# Mutating an antibody Fv against a chagasin-domain protein

The target is a proteinase inhibitor I42 chagasin domain-containing protein from Angustibacter sp. Root456, possibly just one domain of it. The site spans strands bearing charged residues, a short helical turn and a proline-rich loop. All structures and binding outcomes here are computed, and none comes from an experiment.

Target: MVISLEETPTTGYQWEVADAPQGVEVDDTRFEPPKSQAPGAAGRRVITVRATAVGEHHLHVQRRRAWEPAAAETLEVVVNAS

Starting Fv: VH: QVQLQESGAEVMKPGASVKISCKATGYNFTAGYMEWVKQRPGHGLEWIGEIRPRSGRAYYNEKFKGKATFTADTSSNTAYMQLSSLTSEDSAVYYCARSNDYIDYWGQGTTLTVSS VL: DIELTQSPATLSVTPGDSVSLSCRASQSVSYLLHWYQQKSHESPRLLIKYASMLFSGIPSRFSGSGSGTDFTLSINSVETEDFGMYFCQQTYKKPLTFGGGTKLEIK

The predicted pose of the binder on its target:
């Protein structure tokens, strides 16, 4: 399963996994550059996850600056495996 | 505190193989990538490739395919690069470097000398 | 492969001078260009990431600018500890590539 989120690293913000439940593995997290060549253009944070157990799993991702304690944004991602 | 400790200098004969180690401390070794970089005097820096320690998956610069092989041991937090069929062109300083979208910390370098 | 051309090859200055180092890419790398310093007999260290973001612990006299193909590293009031090699690196497209470097030396 691939999670793709808009990210502008020049603002200091980065999407990261806040927690990962038992039954989900985070296989990769990579920044894909924007197609636009404009300074500060947004690209994509691509997070690859894999369910390791049957069921519904709830993964949380957050957009945060490393020097700030609180996230600006948090998302819940549901990972299903049958 | 992030630290990458590489194995010591090596003197090798042409045709031999060498394995350089890179022990990581001070961070989660399975997060991100380990990069390998070659530096020859007057030739600057060349990217050899990278390995993701979590999966053992490696990507090689085409120039180094068949020359370099990457492995990682997550139980010892150590990445390895093997160089095969050594020639004088392989004489260089080799760095391991941690990355997550960009290199942020470098090992101290391993000097390899290949001489007949 | 994306070629990074750094100029000048050598820059001779007196401490206190302000300087600019150029890095030009053979094709656009967006802002995915990073700057490293390497002092004699040392490994490189990161100065600037994403063209303009100062890395943690790096003095504010260092700054970066540019996007696309033309990038500049600036040092305001060079200090004696700043002499050494400076490399740009792109992470836009594999293989990752480095510039040939600029040597900053005492006049």
């Amino acid at each position: 399963m691939v999670i793709s989120l808009e990210e502008t690293p020049t603002t200091g913000y980065q999407w990261e996994v806040a927690d990962a439940p038992q039954g989900v593995e985070v296989d990769d997290t990579r920044f894909e550059p924007p197609k636009s060549q404009a300074p500060g253009a947004a690209g994509r944070r691509v997070i690859t996850v894999r369910a390791t157990a049957v069921g519904e799993h709830h993964l949380h991702v957050q957009r945060r600056r490393a020097w700030e304690p609180a996230a600006a944004e948090t998302l819940e991602v549901v990972v299903n495996a049958s | 505190q992030v630290q990458l400790q590489e194995s010591g200098a090596e003197v090798m004969k042409p045709g031999a193989s060498v394995k350089i180690s890179c022990k990581a401390t001070g961070y989660n070794f399975t997060a991100g990538y380990m990069e390998w970089v070659k530096q020859r005097p007057g030739h600057g820096l060349e990217w050899i490739g990278e390995i993701r320690p979590r999966s053992g998956r490696a990507y090689y610069n085409e120039k180094f395919k068949g020359k370099a092989t990457f492995t990682a041991d997550t139980s010892s937090n150590t990445a390895y690069m093997q160089l095969s069929s050594l020639t004088s062109e392989d004489s260089a300083v080799y760095y391991c470097a941690r990355s997550n979208d960009y290199i942020d910390y470098w090992g101290q370098g391993t000097t390899l000398t290949v001489s007949s | 492969d994306i070629e990074l051309t750094q100029s000048p090859a050598t820059l001779s200055v007196t401490p206190g001078d302000s300087v600019s180092l150029s890095c030009r890419a053979s094709q656009s790398v967006s802002y995915l260009l990073h700057w490293y310093q390497q002092k004699s007999h040392e490994s490189p260290r990161l100065l600037i990431k994403y063209a303009s973001m100062l890395f943690s612990g790096i003095p504010s006299r260092f700054s970066g600018s540019g996007s696309g193909t033309d990038f500049t590293l600036s040092i305001n009031s060079v200090e004696t500890e700043d002499f050494g090699m400076y490399f740009c690196q792109q992470t836009y497209k594999k293989p990752l590539t480095f510039g040939g470097g600029t040597k900053l030396e005492i006049k």

Numbering is sequential along each chain. The starting Fv is the first lead.

## Candidate 1

The mutations are heavy-chain R52K + light-chain S30H + Y31F + L32M. R52 hydrogen-bonds to the target's D27 backbone, and S30 grazes its P34 loop. Y31 and L32 pack around target F31, with Y31 also bonding to the target's A41 backbone.

Predicted binding is essentially unchanged. K52 adds a salt bridge to target D28, while the bond to A41 and light-chain bonds to target Q37 disappear. Gains and losses may cancel, and the lead stays.

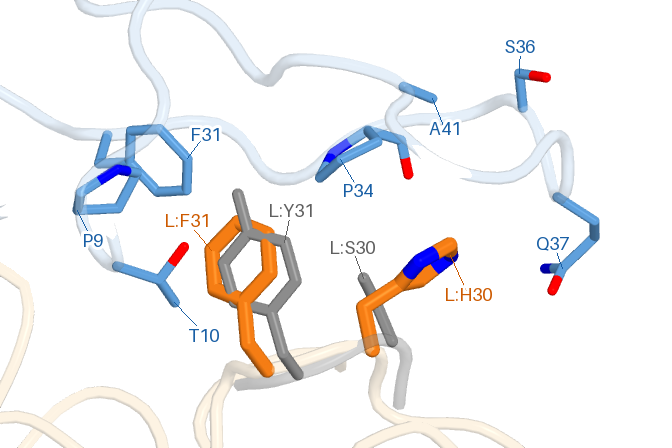
Light-chain Y31F + S30H near target F31, P34 and A41, with old side chains gray, new ones orange and target residues blue. Here and below, any dashes link polar atoms that lie close in one sampled model; the text counts only contacts that most of the models share.

## Candidate 2

Next come heavy-chain Y33N + R52Y + N100L + light-chain S30I. Y33 and R52 hydrogen-bond to target D28 and D27, respectively; N100 and S30 only brush the target.

The set is predicted to leave binding about level, so it is dropped. Y52 packs along target D27 to T29, L100 on Q14, and I30 on P34 and Q37. N33 makes no lasting contact, which may offset the added packing.

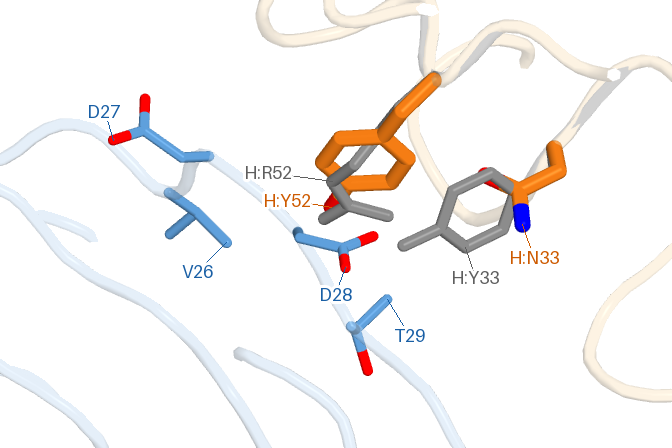
Heavy-chain R52Y + Y33N near target D27, D28 and T29, with the old binder laid onto the new pose.

## Candidate 3

Heavy-chain D101G replaces an aspartate that salt-bridges target R45 and hydrogen-bonds to the target's F31 backbone.

This is predicted to impair binding and is discarded. No reliable pose emerges, but glycine has no side chain to make either interaction, which probably explains the loss.

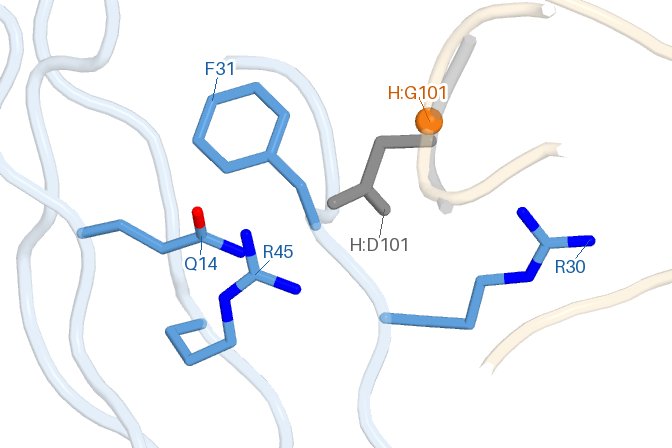
Heavy-chain D101G near target F31 and R45, laid onto the earlier design's pose.

## Candidate 4

This candidate carries heavy-chain Y33R + light-chain S30V + Y50W + M53Q. Y33 bonds to target D28, S30 skims P34, Y50 rests on P9, and M53 on T10.

Together they are predicted to boost binding, making this the current lead. R33 salt-bridges target D28, V30 packs on P34, and W50 spans P9 and F31. Q53 bonds to the target's P9 backbone and touches W67. Charge pairing and broader nonpolar contact plausibly help, though no mutation can be credited individually.

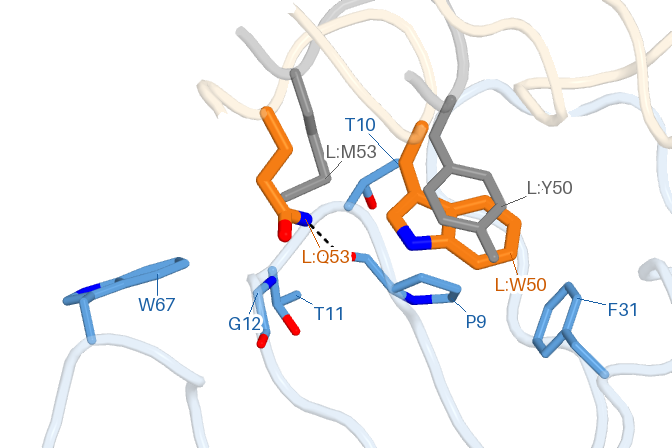
Light-chain M53Q + Y50W near target P9, T10, F31 and W67.

## Candidate 5

Heavy-chain D101H puts histidine in place of the aspartate that holds target R45 and the F31 backbone.

The mutation is predicted to diminish binding sharply and is not kept. The pose is uncertain. Like glycine, histidine lacks a negative charge for target R45, and its ring may also crowd the site.

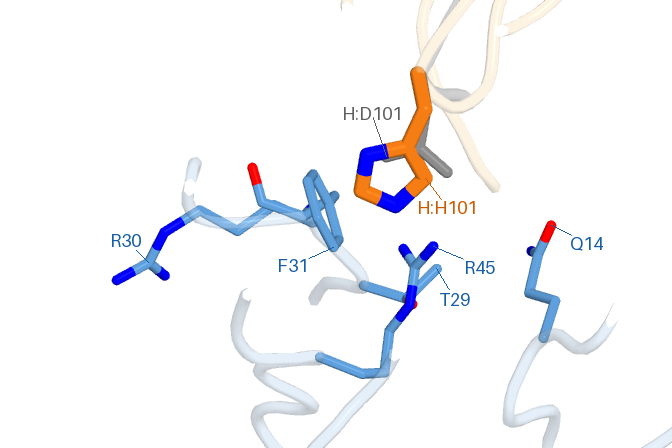
Heavy-chain D101H near target F31 and R45, laid onto the earlier design's pose.

## Candidate 6

Here the mutations are heavy-chain R33Y + R54K + light-chain W50Y + Y92R. R33 and R54 salt-bridge target D28 and E25, respectively. W50 covers target P9 and F31, and Y92 packs on P33.

They are predicted to impair binding severely, and the current lead stands. Without a trustworthy pose the cause is unclear, although undoing R33 and W50 may surrender some of the earlier gain.

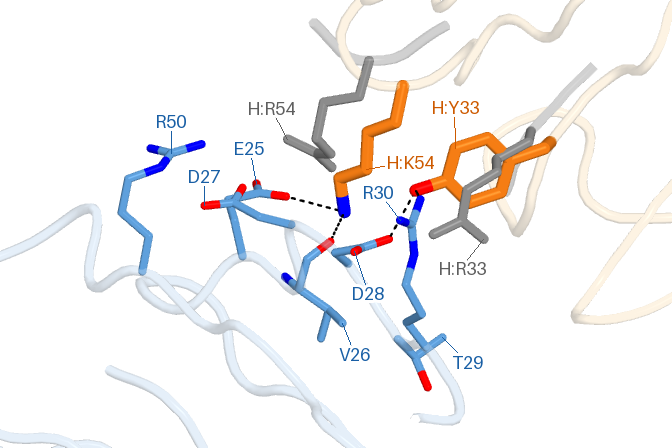
Heavy-chain R54K + R33Y near target E25, D27 and D28.

## Candidate 7

Heavy-chain R54S + light-chain Y31N + L32I + Y92F alter the arginine paired with target E25 and the residues packed against target P9, F31, P33 and P34.

This combination is predicted to diminish binding greatly and is set aside. Its placement is unresolved. Losing the charge of R54 and the ring of Y31 could weaken separate parts of the interface at once.

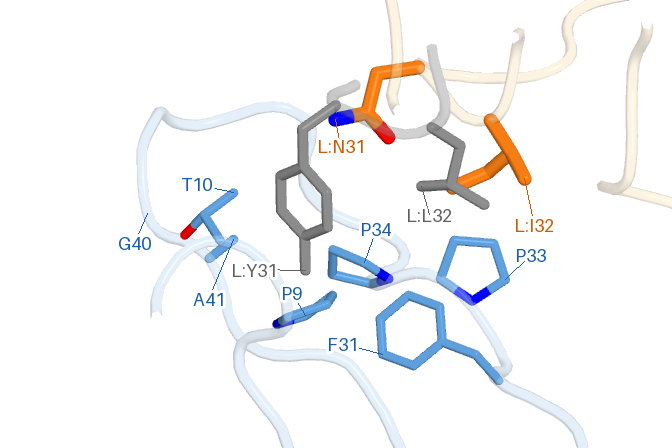
Light-chain Y31N + L32I near target P9, F31, P33 and P34.

## Candidate 8

Light-chain S28G removes a serine that hydrogen-bonds to target Q37.

The change is predicted to improve binding and enters the current lead. The backbones of light-chain G28, V29 and V30 now bond to target Q37, and V30 also packs against it. Glycine's flexibility probably lets the loop settle around that glutamine.

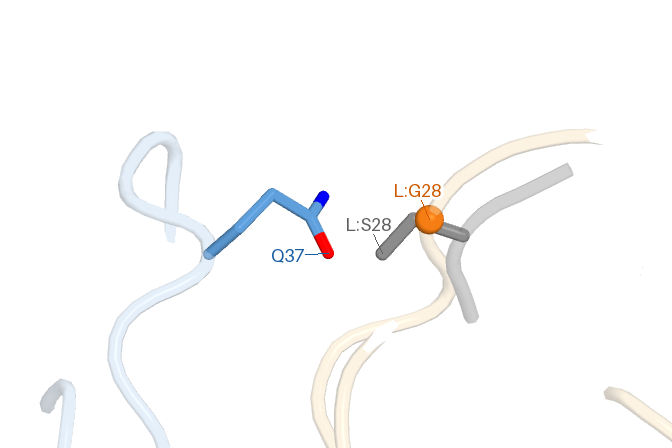
Light-chain S28G beside target Q37.

## Candidate 9

This set comprises heavy-chain R33Y + R52Q + light-chain G28S + Y92R. In the current lead, both arginines salt-bridge target D28, G28 bonds to target Q37, and Y92 lies on target P33.

It is predicted to impair binding and goes no further. Y33 and Q52 offer target D28 only neutral hydrogen bonds, the light-chain backbone lets go of target Q37, and R92 still touches P33. Both weaker charge pairing and the restored serine may contribute.

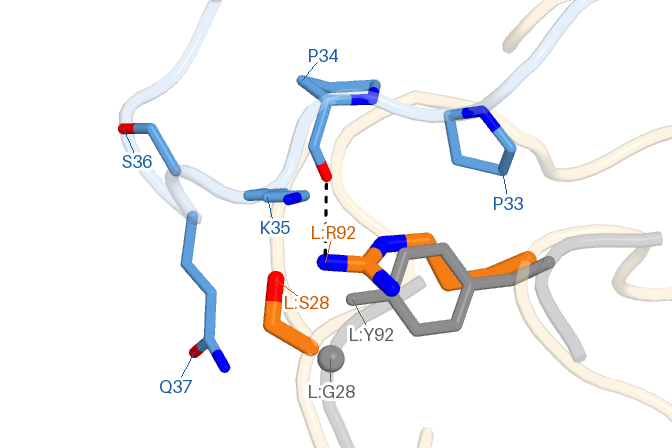
Light-chain Y92R + G28S near target P33 and Q37.

## Candidate 10

The mutations are heavy-chain R52K + light-chain V29I + W50Y. R52 pairs with target D28, the V29 backbone bonds to Q37, and W50 contacts P9 and F31.

The trio is predicted to diminish binding, leaving the current lead in place. K52 and I29 preserve their interactions, but Y50 no longer reaches target F31. Light-chain G28 also releases target Q37, and V30 leaves P34, so the loss plausibly lies on the light-chain side.

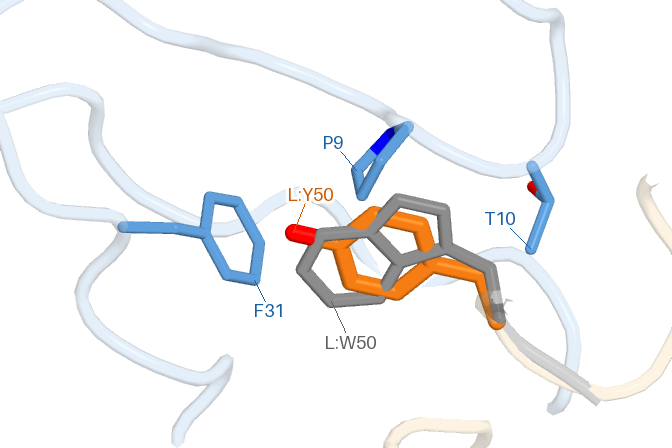
Light-chain W50Y near target P9, T10 and F31.

## Candidate 11

Heavy-chain R54S + D101Y + light-chain L32M replace the salt-bridge partners of target E25 and R45, along with a leucine packed on target F31 and P33.

These are predicted to impair binding heavily and are dropped. The pose shifts, S54 loses steady contact, and the salt bridges to target D28 vanish. M32 keeps its packing, while Y101 bonds to target E7 and packs on P9, Q14 and F31. The new contacts apparently cannot replace the charge pairs.

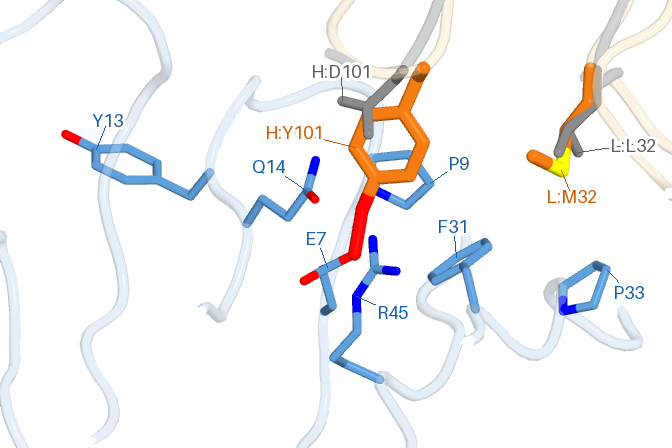
Heavy-chain D101Y + light-chain L32M near target E7, F31, P33 and R45, with the old binder laid onto the new pose.

## Candidate 12

This candidate combines heavy-chain R54K + light-chain V29I + Y92R. R54 engages target E25, D27 and the V26 backbone; V29 bonds to target Q37, and Y92 packs on P33.

The result is predicted to diminish binding, so the current lead holds. K54 retains only target E25, perhaps because lysine lacks arginine's broad hydrogen-bonding group. R92 stays on target P33, but light-chain G28 and I29 lose their bonds to Q37, another possible cost.

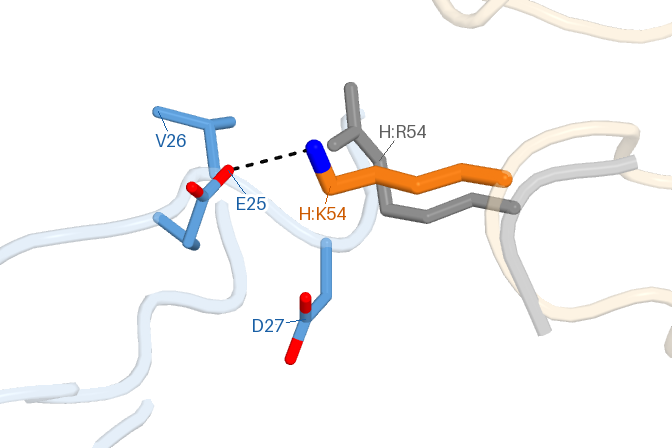
Heavy-chain R54K near target E25, V26 and D27.

## Candidate 13

Light-chain Y31F removes the hydroxyl from a tyrosine that bonds to the target's A41 backbone and packs on target P9, T10, F31 and P34.

Alone, it is predicted to impair binding and is not adopted. The packing survives but the hydrogen bond goes, suggesting that the hydroxyl matters. In candidate 1, the accompanying mutations or the different lead may have masked this cost.

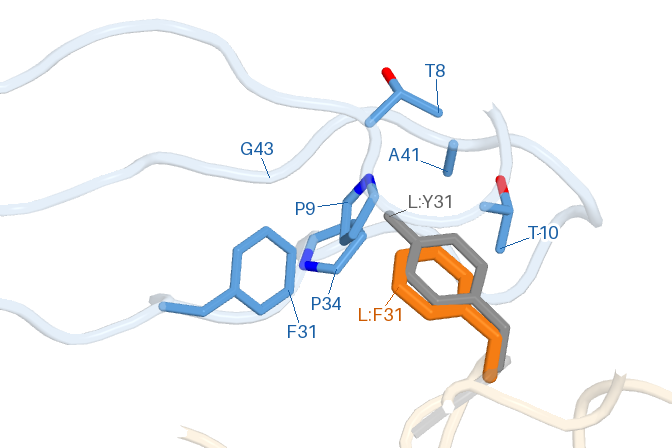
Light-chain Y31F near target P9, F31, P34 and A41.

## Candidate 14

Heavy-chain A31L + N100L + light-chain S52N change residues with no persistent target contact.

The group is predicted to boost binding and becomes the current lead. L31 packs on target D28, L100 grazes T29, and N52 packs on T10. Heavy-chain R54 gains a salt bridge to target D27 but nears the like-charged R50, while heavy-chain R33 loses D28. Light-chain Q53 moves its bond from the target's P9 backbone to T10. Added contact at the rim may explain the net gain.

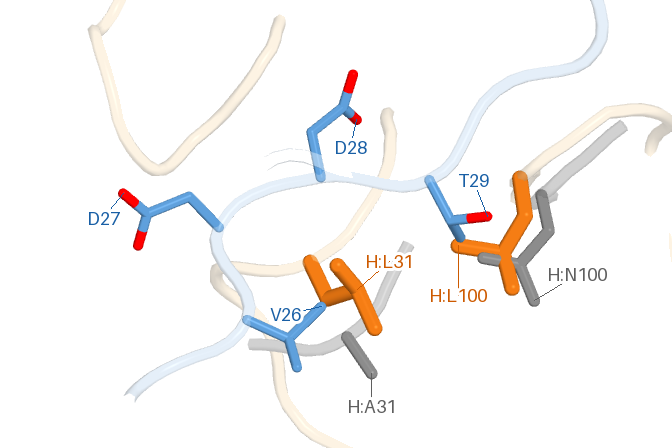
Heavy-chain A31L + N100L near target D28 and T29.

## Candidate 15

Light-chain V29I enlarges a valine that now only grazes target Q37.

Binding is predicted to stay much the same, and the mutation is not retained. I29 makes a backbone bond to target Q37, with no clear benefit. This hints that other mutations drove the losses in candidates 10 and 12, although the lead differed there.

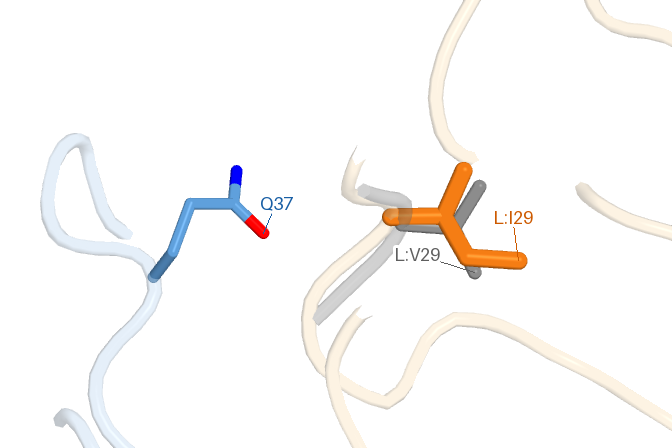
Light-chain V29I beside target Q37.

## What the predictions favor

Candidate 14 is the best design, with a confidently modelled interface and far better predicted binding than the start. It carries heavy-chain A31L + Y33R + N100L + light-chain S28G + S30V + Y50W + S52N + M53Q.

Final Fv: VH: QVQLQESGAEVMKPGASVKISCKATGYNFTLGRMEWVKQRPGHGLEWIGEIRPRSGRAYYNEKFKGKATFTADTSSNTAYMQLSSLTSEDSAVYYCARSLDYIDYWGQGTTLTVSS VL: DIELTQSPATLSVTPGDSVSLSCRASQGVVYLLHWYQQKSHESPRLLIKWANQLFSGIPSRFSGSGSGTDFTLSINSVETEDFGMYFCQQTYKKPLTFGGGTKLEIK

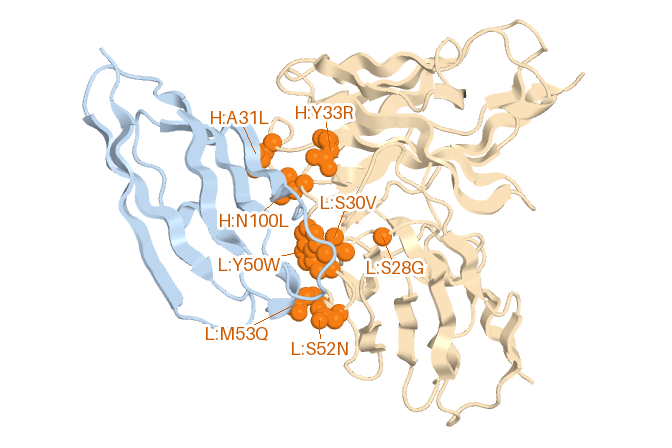
The final complex, with the target pale blue, the binder pale orange and side chains that differ from the start as orange spheres.

On the heavy chain, the predictions favor complementary charges: aspartate at 101 for target R45 and the F31 backbone, and arginines at 52 and 54 for the acidic stretch of target E25, D27 and D28.

On the light chain, they favor aromatic and nonpolar packing by V30, Y31, L32, W50 and Y92 across target P9, F31, P33 and P34. Position 31 benefits from a hydroxyl for the target's A41 backbone, and glycine at 28 appears to help the loop meet target Q37. Heavy-chain L31 and light-chain N52 and Q53 add contacts at the rim, though each is supported only in combination.

The predictions argue most directly against replacing heavy-chain D101 or removing the hydroxyl of light-chain Y31. Replacing heavy-chain R54, returning light-chain W50 to tyrosine and introducing light-chain Y92R also look unpromising, but that evidence comes only from grouped mutations.